# Designing an antibody Fv against a bacterial hemerythrin

The target is a hemerythrin from a Gammaproteobacteria bacterium. The site is mostly helical, with a short stretch of loop, and mixes charged side chains with hydrophobic patches.

Target sequence: MPLVEWTDELVVGVPAIDNAHREFVDLLNALPEAPPEEFRRLFARLAEHTREHFAEEEQLMERSAFPVTAVHKAEHERVLAELEEVLQQLERDDIEGAREYVREQLSAWFVLHRNTMDYVTAVHIQRTLG

Starting antibody Fv: VH: QVQLLESGAVLARPGTSVKISCKASGFLNYLYVIHWVKQRPGQGLEWIGGNDLFTKKVMYDPKFQGRVTITADTSTSTVFMELSSLRSEDTAVYYCARDNFGIFLYWGQGTLVTVSS VL: DIQMTQSPSSLSASVGDRVTITCKASQDINLPLSWYQQKPEKAPKSLIYYTSILLDGVPSRFSGSGSGTDYTLTISSLQPEDFATYYCLQYSLDGSTFGGGTKVEIK

A model of the two together, with the target as the first chain:
């Protein structure tokens, strides 16, 4: 079973965000069973993808004057810090710690984040820029 | 799965101090804000303060500034609240809650502090 | 220094009634407002994020709305399990403020 099953319920209706979320889910689901070297490569790719997605989303929030941009950016900053700490664990050969993070925390965070903050952001973007 | 487990009930005398704890289960919980909320018997919820474990910022409601000290041990994902110079009106249940970016999504079970002479 | 005035402080209603609870902020709030349900002897349970987004597992009879200073929680058809006290929370990165609470009692 994938960590996150992609369904139409995950679509928020902003193509840039939906495409980024689809790529994130694909990377997330590939990680649990990846051999150590592939795990390192895929996780590094997930981290870079997430950084790029957050930067694009933050530009959309600014262009649309999203009322809670500061709160949403603070969440992005904390998640990027998490990903960086796991990258450092991987540099120290702690693969099993990184696998547990992916299974237990990152997957759960994505679903909650999408259902709350990203949904609210996407609705606002559609209303103001669409 | 995130769980917040608070320390056990406390019976205390006026003028003393109490320190209660809130342990968060799960990996990297220390990147979140843990808040403390007071509820006197039959009364409403009252925000006391919070500890942002990532930025190290500690926040207090002015009503509690000076009597409350919020600290943390990030190695154990545990936040502490110490309340000094206890009075009878400090008898309350004290909750911890984890801030998920604008929503207090996970709550501890509450710690009853009873202040009696 | 935002104050939240929640009204009414209590109400009595019958199963099936429409219930409306309001929170008024002392100034325009530019950050999310959330709603919580608390049953006796239990920790609060989160219901609504950012004024109007229902959290997972919250029945669709609950809804939230509002803007500026005025915010509302509505229960469209009150059920026996909705007998509880409800709180709004004004959230900010520098601190938070609860409303005074609304106790919903069965008539």
């Amino acid at each position: 079973m994938p960590l996150v099953e992609w369904t139409d319920e995950l679509v928020v209706g902003v193509p840039a965000i939906d495409n980024a979320h689809r790529e994130f889910v694909d990377l997330l689901n590939a990680l649990p069973e990846a051999p150590p070297e592939e795990f390192r490569r895929l996780f590094a790719r997930l981290a870079e993808h997430t950084r790029e997605h957050f930067a694009e989303e933050e530009q959309l929030m600014e262009r649309s004057a999203f009322p809670v941009t500061a709160v949403h950016k603070a969440e992005h900053e904390r998640v990027l810090a998490e990903l960086e700490e796991v990258l450092q664990q991987l540099e120290r050969d702690d693969i099993e710690g990184a696998r547990e993070y992916v299974r237990e925390q990152l997957s759960a965070w994505f679903v909650l984040h999408r259902n709350t903050m990203d949904y609210v952001t996407a609705v606002h973007i559609q209303r103001t820029l669409g | 799965q995130v769980q917040l487990l608070e320390s056990g009930a406390v019976l205390a005398r006026p003028g003393t101090s109490v320190k209660i704890s809130c342990k968060a289960s799960g990996f990297l919980n220390y990147l979140y804000v843990i808040h403390w909320v007071k509820q006197r018997p039959g009364q409403g919820l009252e925000w006391i303060g919070g500890n942002d474990l990532f930025t190290k910022k500690v926040m207090y409601d002015p009503k509690f500034q000076g009597r409350v000290t919020i600290t943390a041990d990030t190695s154990t994902s545990t936040v502490f609240m110490e309340l000094s110079s206890l009075r009878s009106e400090d008898t309350a249940v004290y909750y911890c809650a984890r801030d998920n970016f604008g929503i207090f999504l996970y709550w501890g079970q509450g710690t009853l502090v009873t202040v009696s002479s | 220094d935002i104050q939240m005035t929640q009204s009414p402080s209590s109400l009595s209603a019958s199963v099936g009634d429409r219930v409306t609870i309001t929170c008024k902020a002392s100034q325009d709030i530019n950050l999310p407002l959330s709603w919580y349900q608390q049953k006796p002897e239990k920790a609060p349970k989160s219901l609504i994020y950012y004024t109007s987004i229902l959290l997972d597992g919250v029945p669709s009879r609950f809804s939230g709305s509002g803007s500026g200073t005025d915010y509302t929680l509505t229960i469209s058809s009150l059920q026996p399990e909705d007998f509880a006290t409800y709180y709004c929370l004004q959230y900010s990165l520098d601190g938070s403020t609860f409303g005074g609470g609304t106790k919903v009692e069965i008539k």

Numbering is sequential along each chain. Antibody residues are marked heavy or light, and all others belong to the target. Each mutant is compared with the parent sequence, the best design up to that point. All structures and binding effects here are computed, not measured, and may be mistaken.

1. Heavy tyrosine 30 to asparagine (CDR-H1), with light tyrosine 50 to arginine and light leucine 55 to phenylalanine (both CDR-L2), ranks worse. In the parent, heavy Tyr30 hydrogen-bonds to Glu85 and light Tyr50 rests against Val68 and Val120, while light Leu55 has no consistent partner. The mutant cannot be placed reliably, and no single change can be blamed.

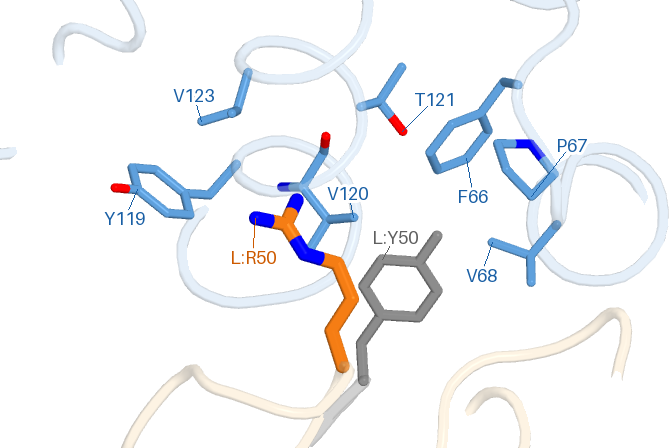
Light tyrosine 50 to arginine, overlaid on the parent's pose near Val68 and Val120, with the old side chain gray, the new one orange and target residues blue. Only one of the repeated predictions is pictured each time, with dashes for its possible hydrogen bonds; the text goes by what most predictions agree on, which may be fewer bonds.

2. Heavy phenylalanine 101 to aspartate, in CDR-H3, is predicted to be beneficial and is kept. The ring lay against Glu75 and Arg78; the aspartate contacts Glu75, Leu112 and Met117 and hydrogen-bonds to His113. That bond may outweigh the repulsion from Glu75. Arg78 also switches partners, losing its bonds to heavy Asp52 and the heavy Leu31 backbone and gaining one to heavy Tyr32.

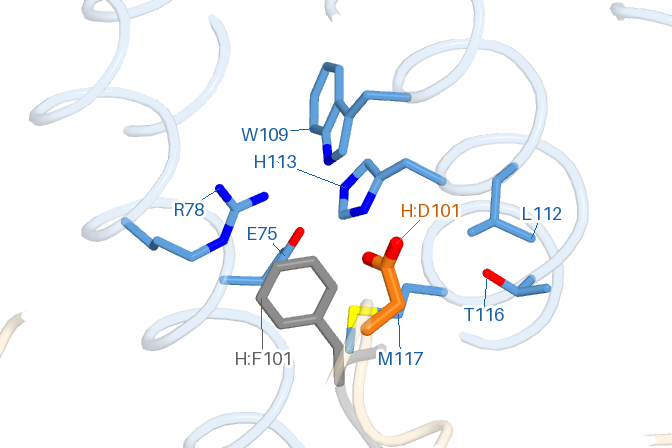
Heavy phenylalanine 101 to aspartate, with Glu75, Arg78, Leu112, His113 and Met117.

3. With heavy leucine 31 to aspartate, in CDR-H1, computed binding goes down sharply. The leucine sits against Glu82, and the mutant has no dependable pose. A carboxylate here would probably repel that glutamate while offering less packing surface.

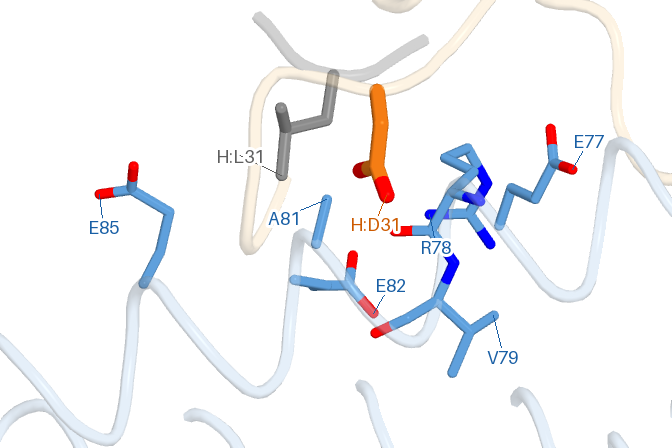
Heavy leucine 31 to aspartate, overlaid on the parent's pose near Ala81 and Glu82.

4. Heavy tyrosine 32 to glutamate, in the same loop, brings a predicted loss. The tyrosine hydrogen-bonds to Arg78 and Glu82 and lies along the arginine. The glutamate instead forms a salt bridge with Arg127 in a different pose, suggesting that an acid cannot replace the ring and hydroxyl at the original spot.

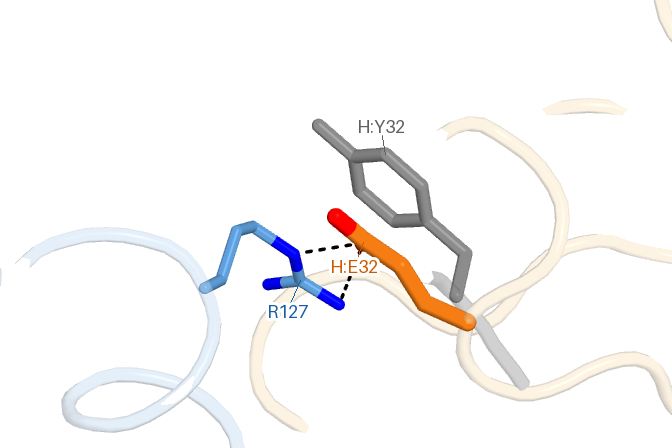
Heavy tyrosine 32 to glutamate beside Arg127, with the parent overlaid on the mutant's pose.

5. Heavy phenylalanine 27 to asparagine, also in CDR-H1, ranks far worse. The phenylalanine meets Gln89, Gly97 and Tyr101, and its backbone hydrogen-bonds to Gln105. The mutant's placement is uncertain, but a small amide seems unlikely to cover the same surface.

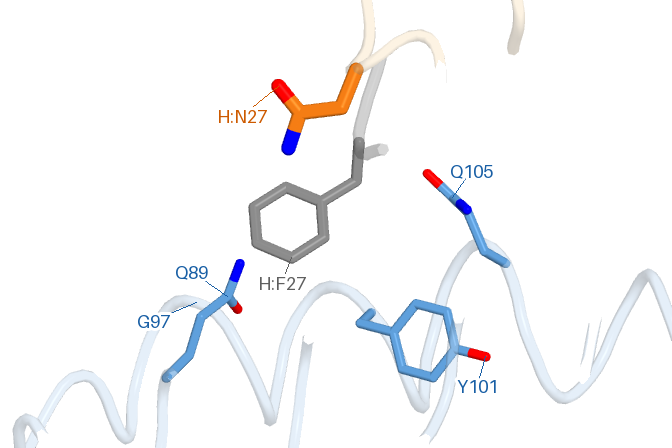
Heavy phenylalanine 27 to asparagine, overlaid on the parent's pose near Gln89, Tyr101 and Gln105.

6. For heavy leucine 28 to arginine, next along the loop, the predicted effect is strongly negative. The leucine nestles among Glu82, Glu85 and Tyr101. Arginine could in principle pair with those acids, yet no convincing complex emerges, so fit may matter more than charge here.

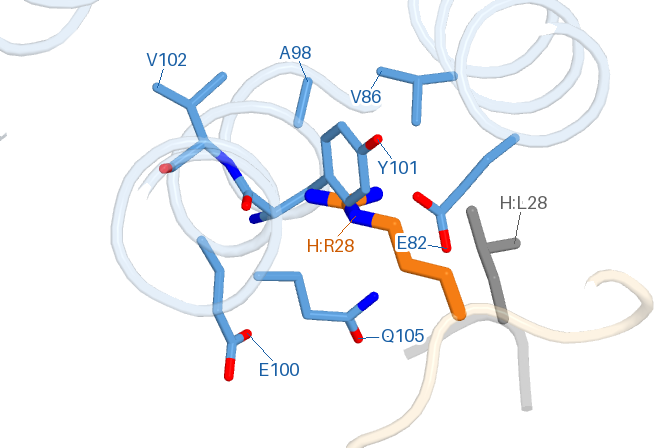
Heavy leucine 28 to arginine, overlaid on the parent's pose near Glu82 and Tyr101.

7. Light tyrosine 91 to tryptophan, in CDR-L3, is predicted to be highly deleterious. The tyrosine only grazes Val71, and the mutant has no reliable pose. So slight a contact does not explain the loss, though the larger ring might crowd its surroundings.

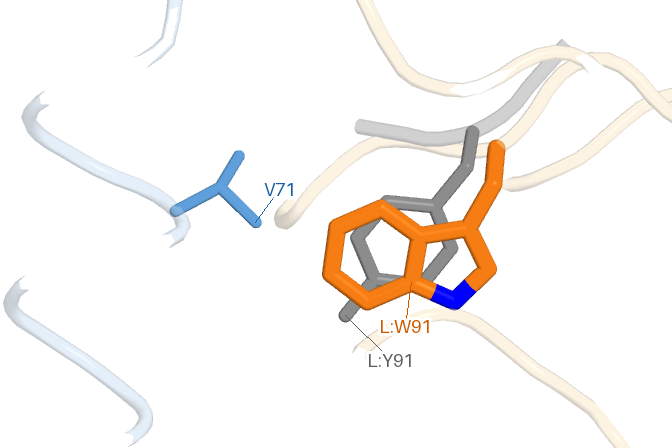
Light tyrosine 91 to tryptophan, beside Val71.

8. Light tyrosine 91 to isoleucine ranks far worse too, and its placement is again unresolved. Since neither a larger aromatic nor a smaller aliphatic group substitutes, tyrosine may help shape the antibody's own surface in addition to brushing Val71.

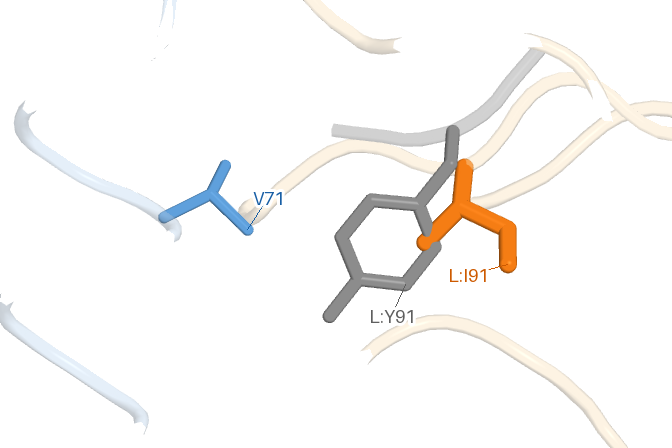
Light tyrosine 91 to isoleucine, beside Val71.

9. Heavy leucine 28 to asparagine, in CDR-H1, gives a large predicted loss. No trustworthy model shows what replaces the packing on Glu82, Glu85 and Tyr101. Asparagine is near leucine in size, so this result and the arginine one together point to a need for a nonpolar side chain.

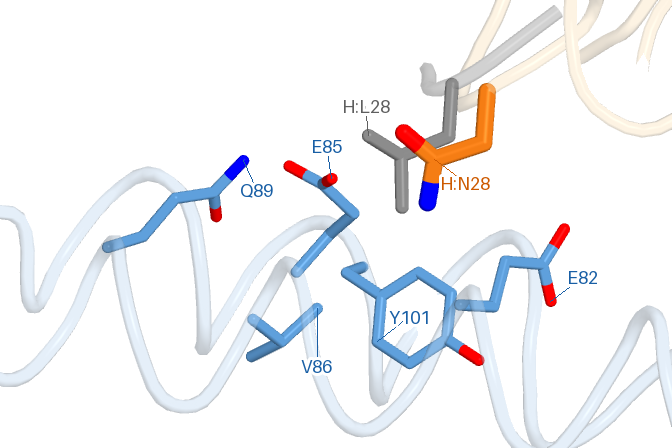
Heavy leucine 28 to asparagine, with Glu82, Glu85 and Tyr101.

10. Heavy glycine 102 to isoleucine, in CDR-H3, sends computed binding down steeply. The glycine hardly reaches Met117, whereas isoleucine presses against both Val71 and Met117. The added contacts do not account for the result; a branched side chain may strain a loop shape that glycine permits.

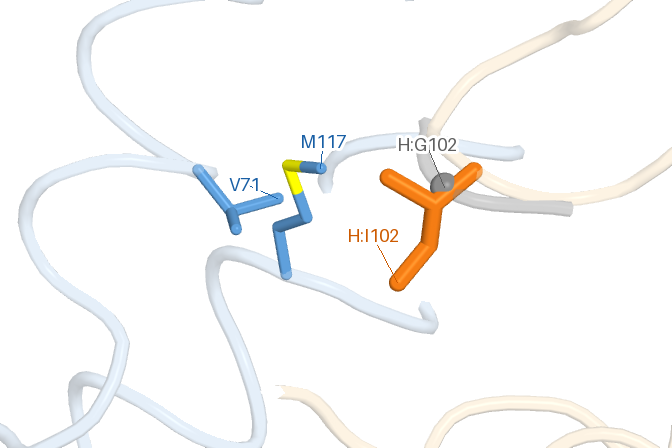
Heavy glycine 102 to isoleucine, with Val71 and Met117.

11. Heavy glycine 26 to lysine (CDR-H1), light tyrosine 49 to arginine (framework) and light tyrosine 50 to glycine (CDR-L2) together rank far worse. In the parent, heavy Gly26 skims Gln105, light Tyr49 covers Thr116 and light Tyr50 covers Val120. Losing both rings is a plausible cause, but the changes are not separated and the mutant's pose is uncertain.

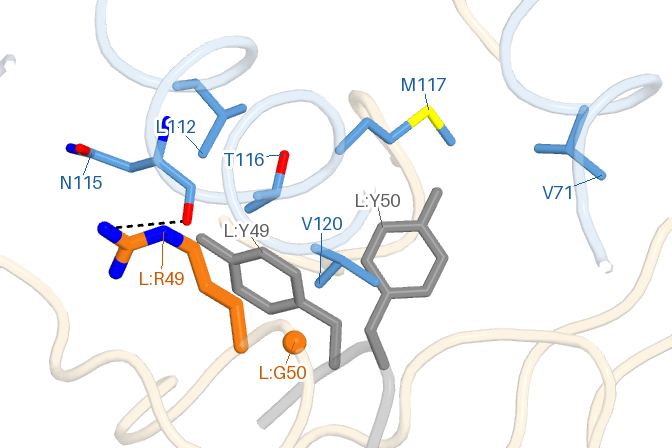
Light tyrosine 49 to arginine and light tyrosine 50 to glycine, with Thr116, Met117 and Val120.

12. Combining heavy leucine 28 to glutamine and heavy leucine 31 to valine (CDR-H1) with heavy leucine 105 to phenylalanine (CDR-H3) has a strongly negative predicted effect. The first two leucines both lean on Glu82, while the third just reaches Leu112. No clear pose results. This fits the other polar replacements of heavy Leu28, although any of the three changes could contribute.

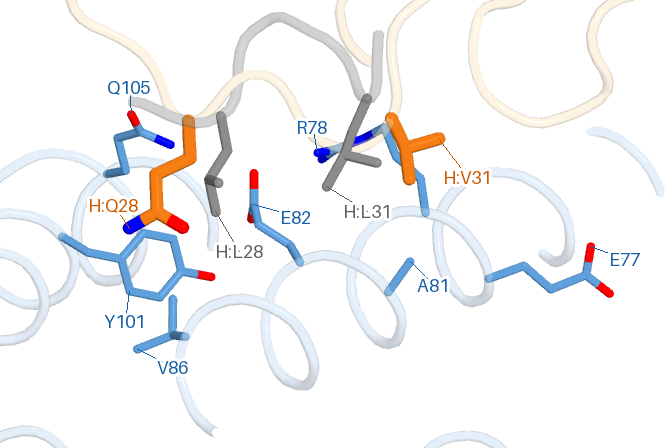
Heavy leucine 28 to glutamine and heavy leucine 31 to valine, overlaid on the parent's pose near Ala81, Glu82 and Tyr101.

13. Heavy threonine 55 to lysine, in CDR-H2, yields a large predicted gain and joins the parent sequence. The threonine has no stable target contact, but the longer, positive lysine forms a salt bridge with Glu77, the likely source of the gain. Elsewhere, heavy Leu31 picks up Ala81 and heavy Leu28 lets go of Tyr101.

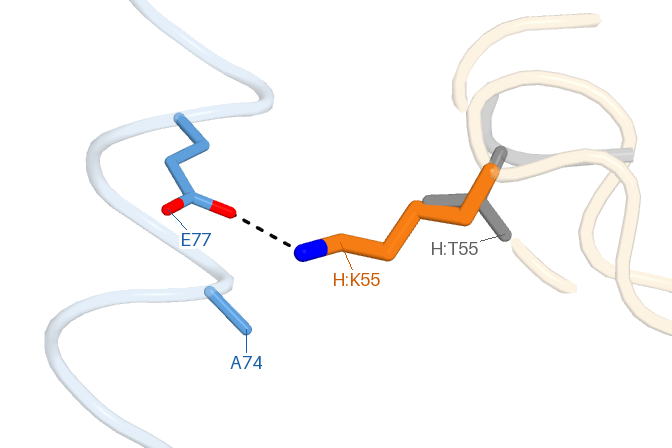
Heavy threonine 55 to lysine, with Ala74 and Glu77.

14. Light isoleucine 53 to asparagine, in CDR-L2, is predicted to be very deleterious. Isoleucine packs against Tyr119 and Val120, which asparagine scarcely touches, and heavy Asp101 loses its packing on His113. Heavy Ile103 gains contact with Thr116 and light Tyr49 hydrogen-bonds to the Asn115 backbone, but these apparently cannot make up for the lost hydrophobic contact.

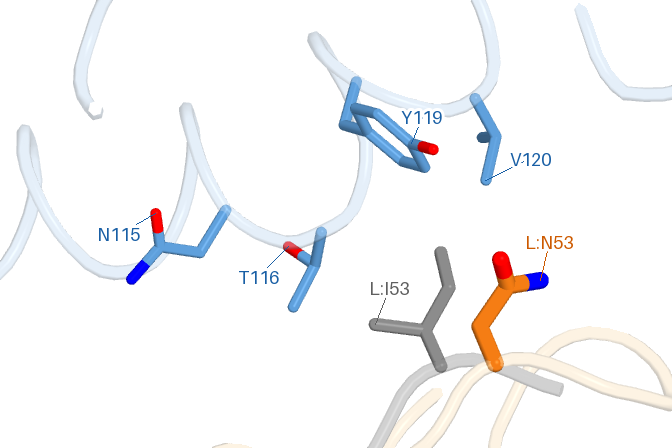
Light isoleucine 53 to asparagine, with Asn115, Thr116, Tyr119 and Val120.

15. Heavy tyrosine 30 to lysine, in CDR-H1, is predicted to be neutral, so the tyrosine stays. A hydrogen bond to Glu85 becomes a salt bridge. Heavy Leu28 regains Tyr101 and light Asn30 settles against Pro67, while heavy Phe27 loses Val86 and Gln89. These shifts may simply cancel.

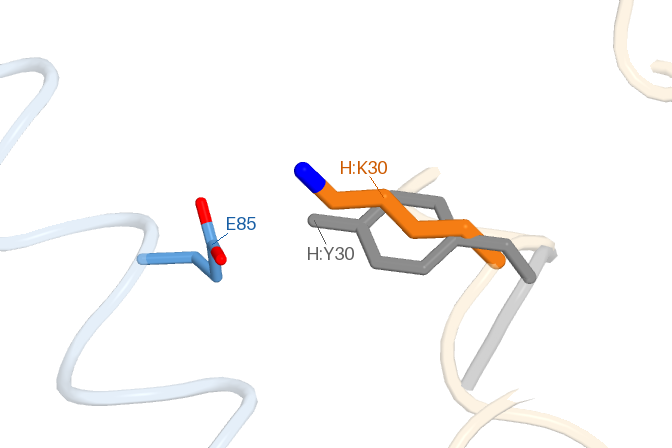
Heavy tyrosine 30 to lysine, beside Glu85.

16. Light leucine 93 to phenylalanine, in CDR-L3, ranks far worse. Both side chains contact Ala70, Val71 and Ala74, and light Asn30 gains packing on Pro67, so the contacts leave the loss unexplained. A rigid ring may fit this patch of small residues less comfortably.

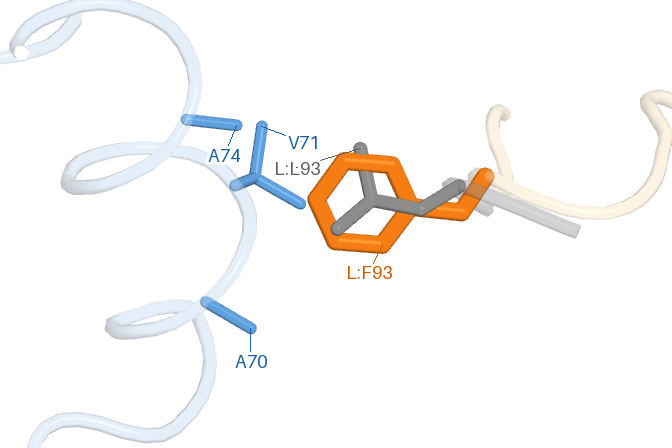
Light leucine 93 to phenylalanine, with Ala70, Val71 and Ala74.

17. With heavy phenylalanine 54 to leucine (CDR-H2), light asparagine 30 to glutamate (CDR-L1) and light serine 92 to phenylalanine (CDR-L3), computed binding goes up, and all three are kept. Heavy Leu54 contacts Arg78 and Ala81, where the ring met Glu77 and Ala81. Light Glu30 firms up a faint contact with Pro67, light Phe92 brushes Val71 where serine had no steady partner, and light Tyr49 adds Val120. The credit belongs to the combination.

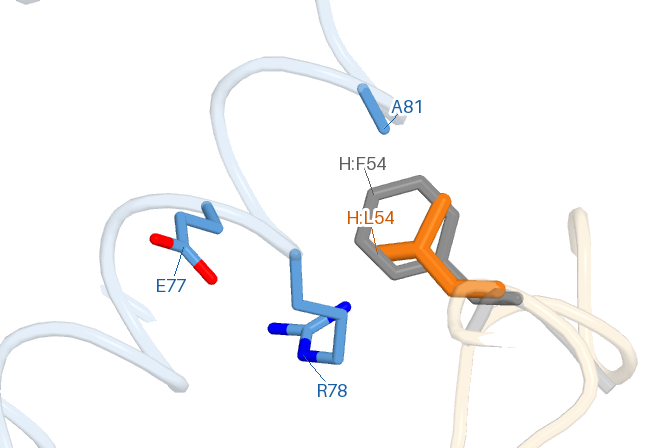
Heavy phenylalanine 54 to leucine, with Glu77, Arg78 and Ala81.

Mutant 17 is the best design overall, ranking far better than the start, with a confidently modelled interface. It carries heavy Leu54, Lys55 and Asp101, plus light Glu30 and Phe92.

Final sequence: VH: QVQLLESGAVLARPGTSVKISCKASGFLNYLYVIHWVKQRPGQGLEWIGGNDLLKKKVMYDPKFQGRVTITADTSTSTVFMELSSLRSEDTAVYYCARDNDGIFLYWGQGTLVTVSS VL: DIQMTQSPSSLSASVGDRVTITCKASQDIELPLSWYQQKPEKAPKSLIYYTSILLDGVPSRFSGSGSGTDYTLTISSLQPEDFATYYCLQYFLDGSTFGGGTKVEIK

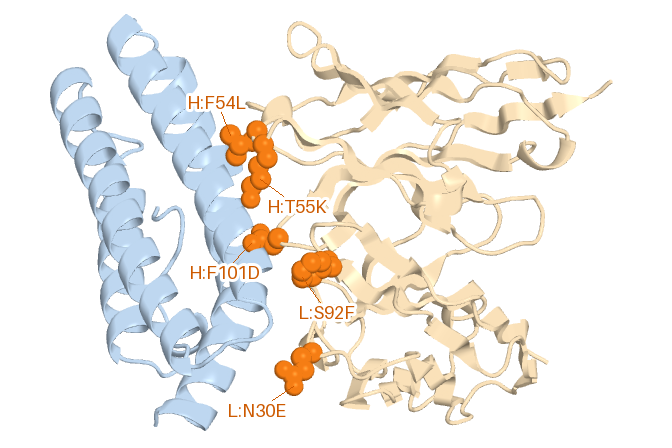
The final complex, with the target pale blue, the antibody pale orange and side chains that differ from the start as orange spheres.

Against the charged helix from Glu75 to Glu85 and its neighbors, the predictions favor hydrophobic packing with a few well-placed polar groups. Heavy Lys55 pairs with Glu77, heavy Asp101 hydrogen-bonds to His113, and heavy Tyr32 bonds to Arg78, Glu82 and Gln105. Around them, the preference is for an aromatic at heavy 27 against Tyr101 and leucines at heavy 28 and 31 against Glu82. Heavy 30 accepts either tyrosine or lysine.

On the light chain, the predictions favor covering the target's nonpolar patches: light Ile53 on Tyr119 and Val120, light Tyr91 on Val71, and light Leu93 on Ala70, Val71 and Ala74. Light Tyr49 and Tyr50 probably help too, though they are changed only in combinations. The models disfavor polar replacements for the packing residues, even beside target acids, as well as an acid at heavy 32 and extra bulk at heavy 102, light 91 or light 93.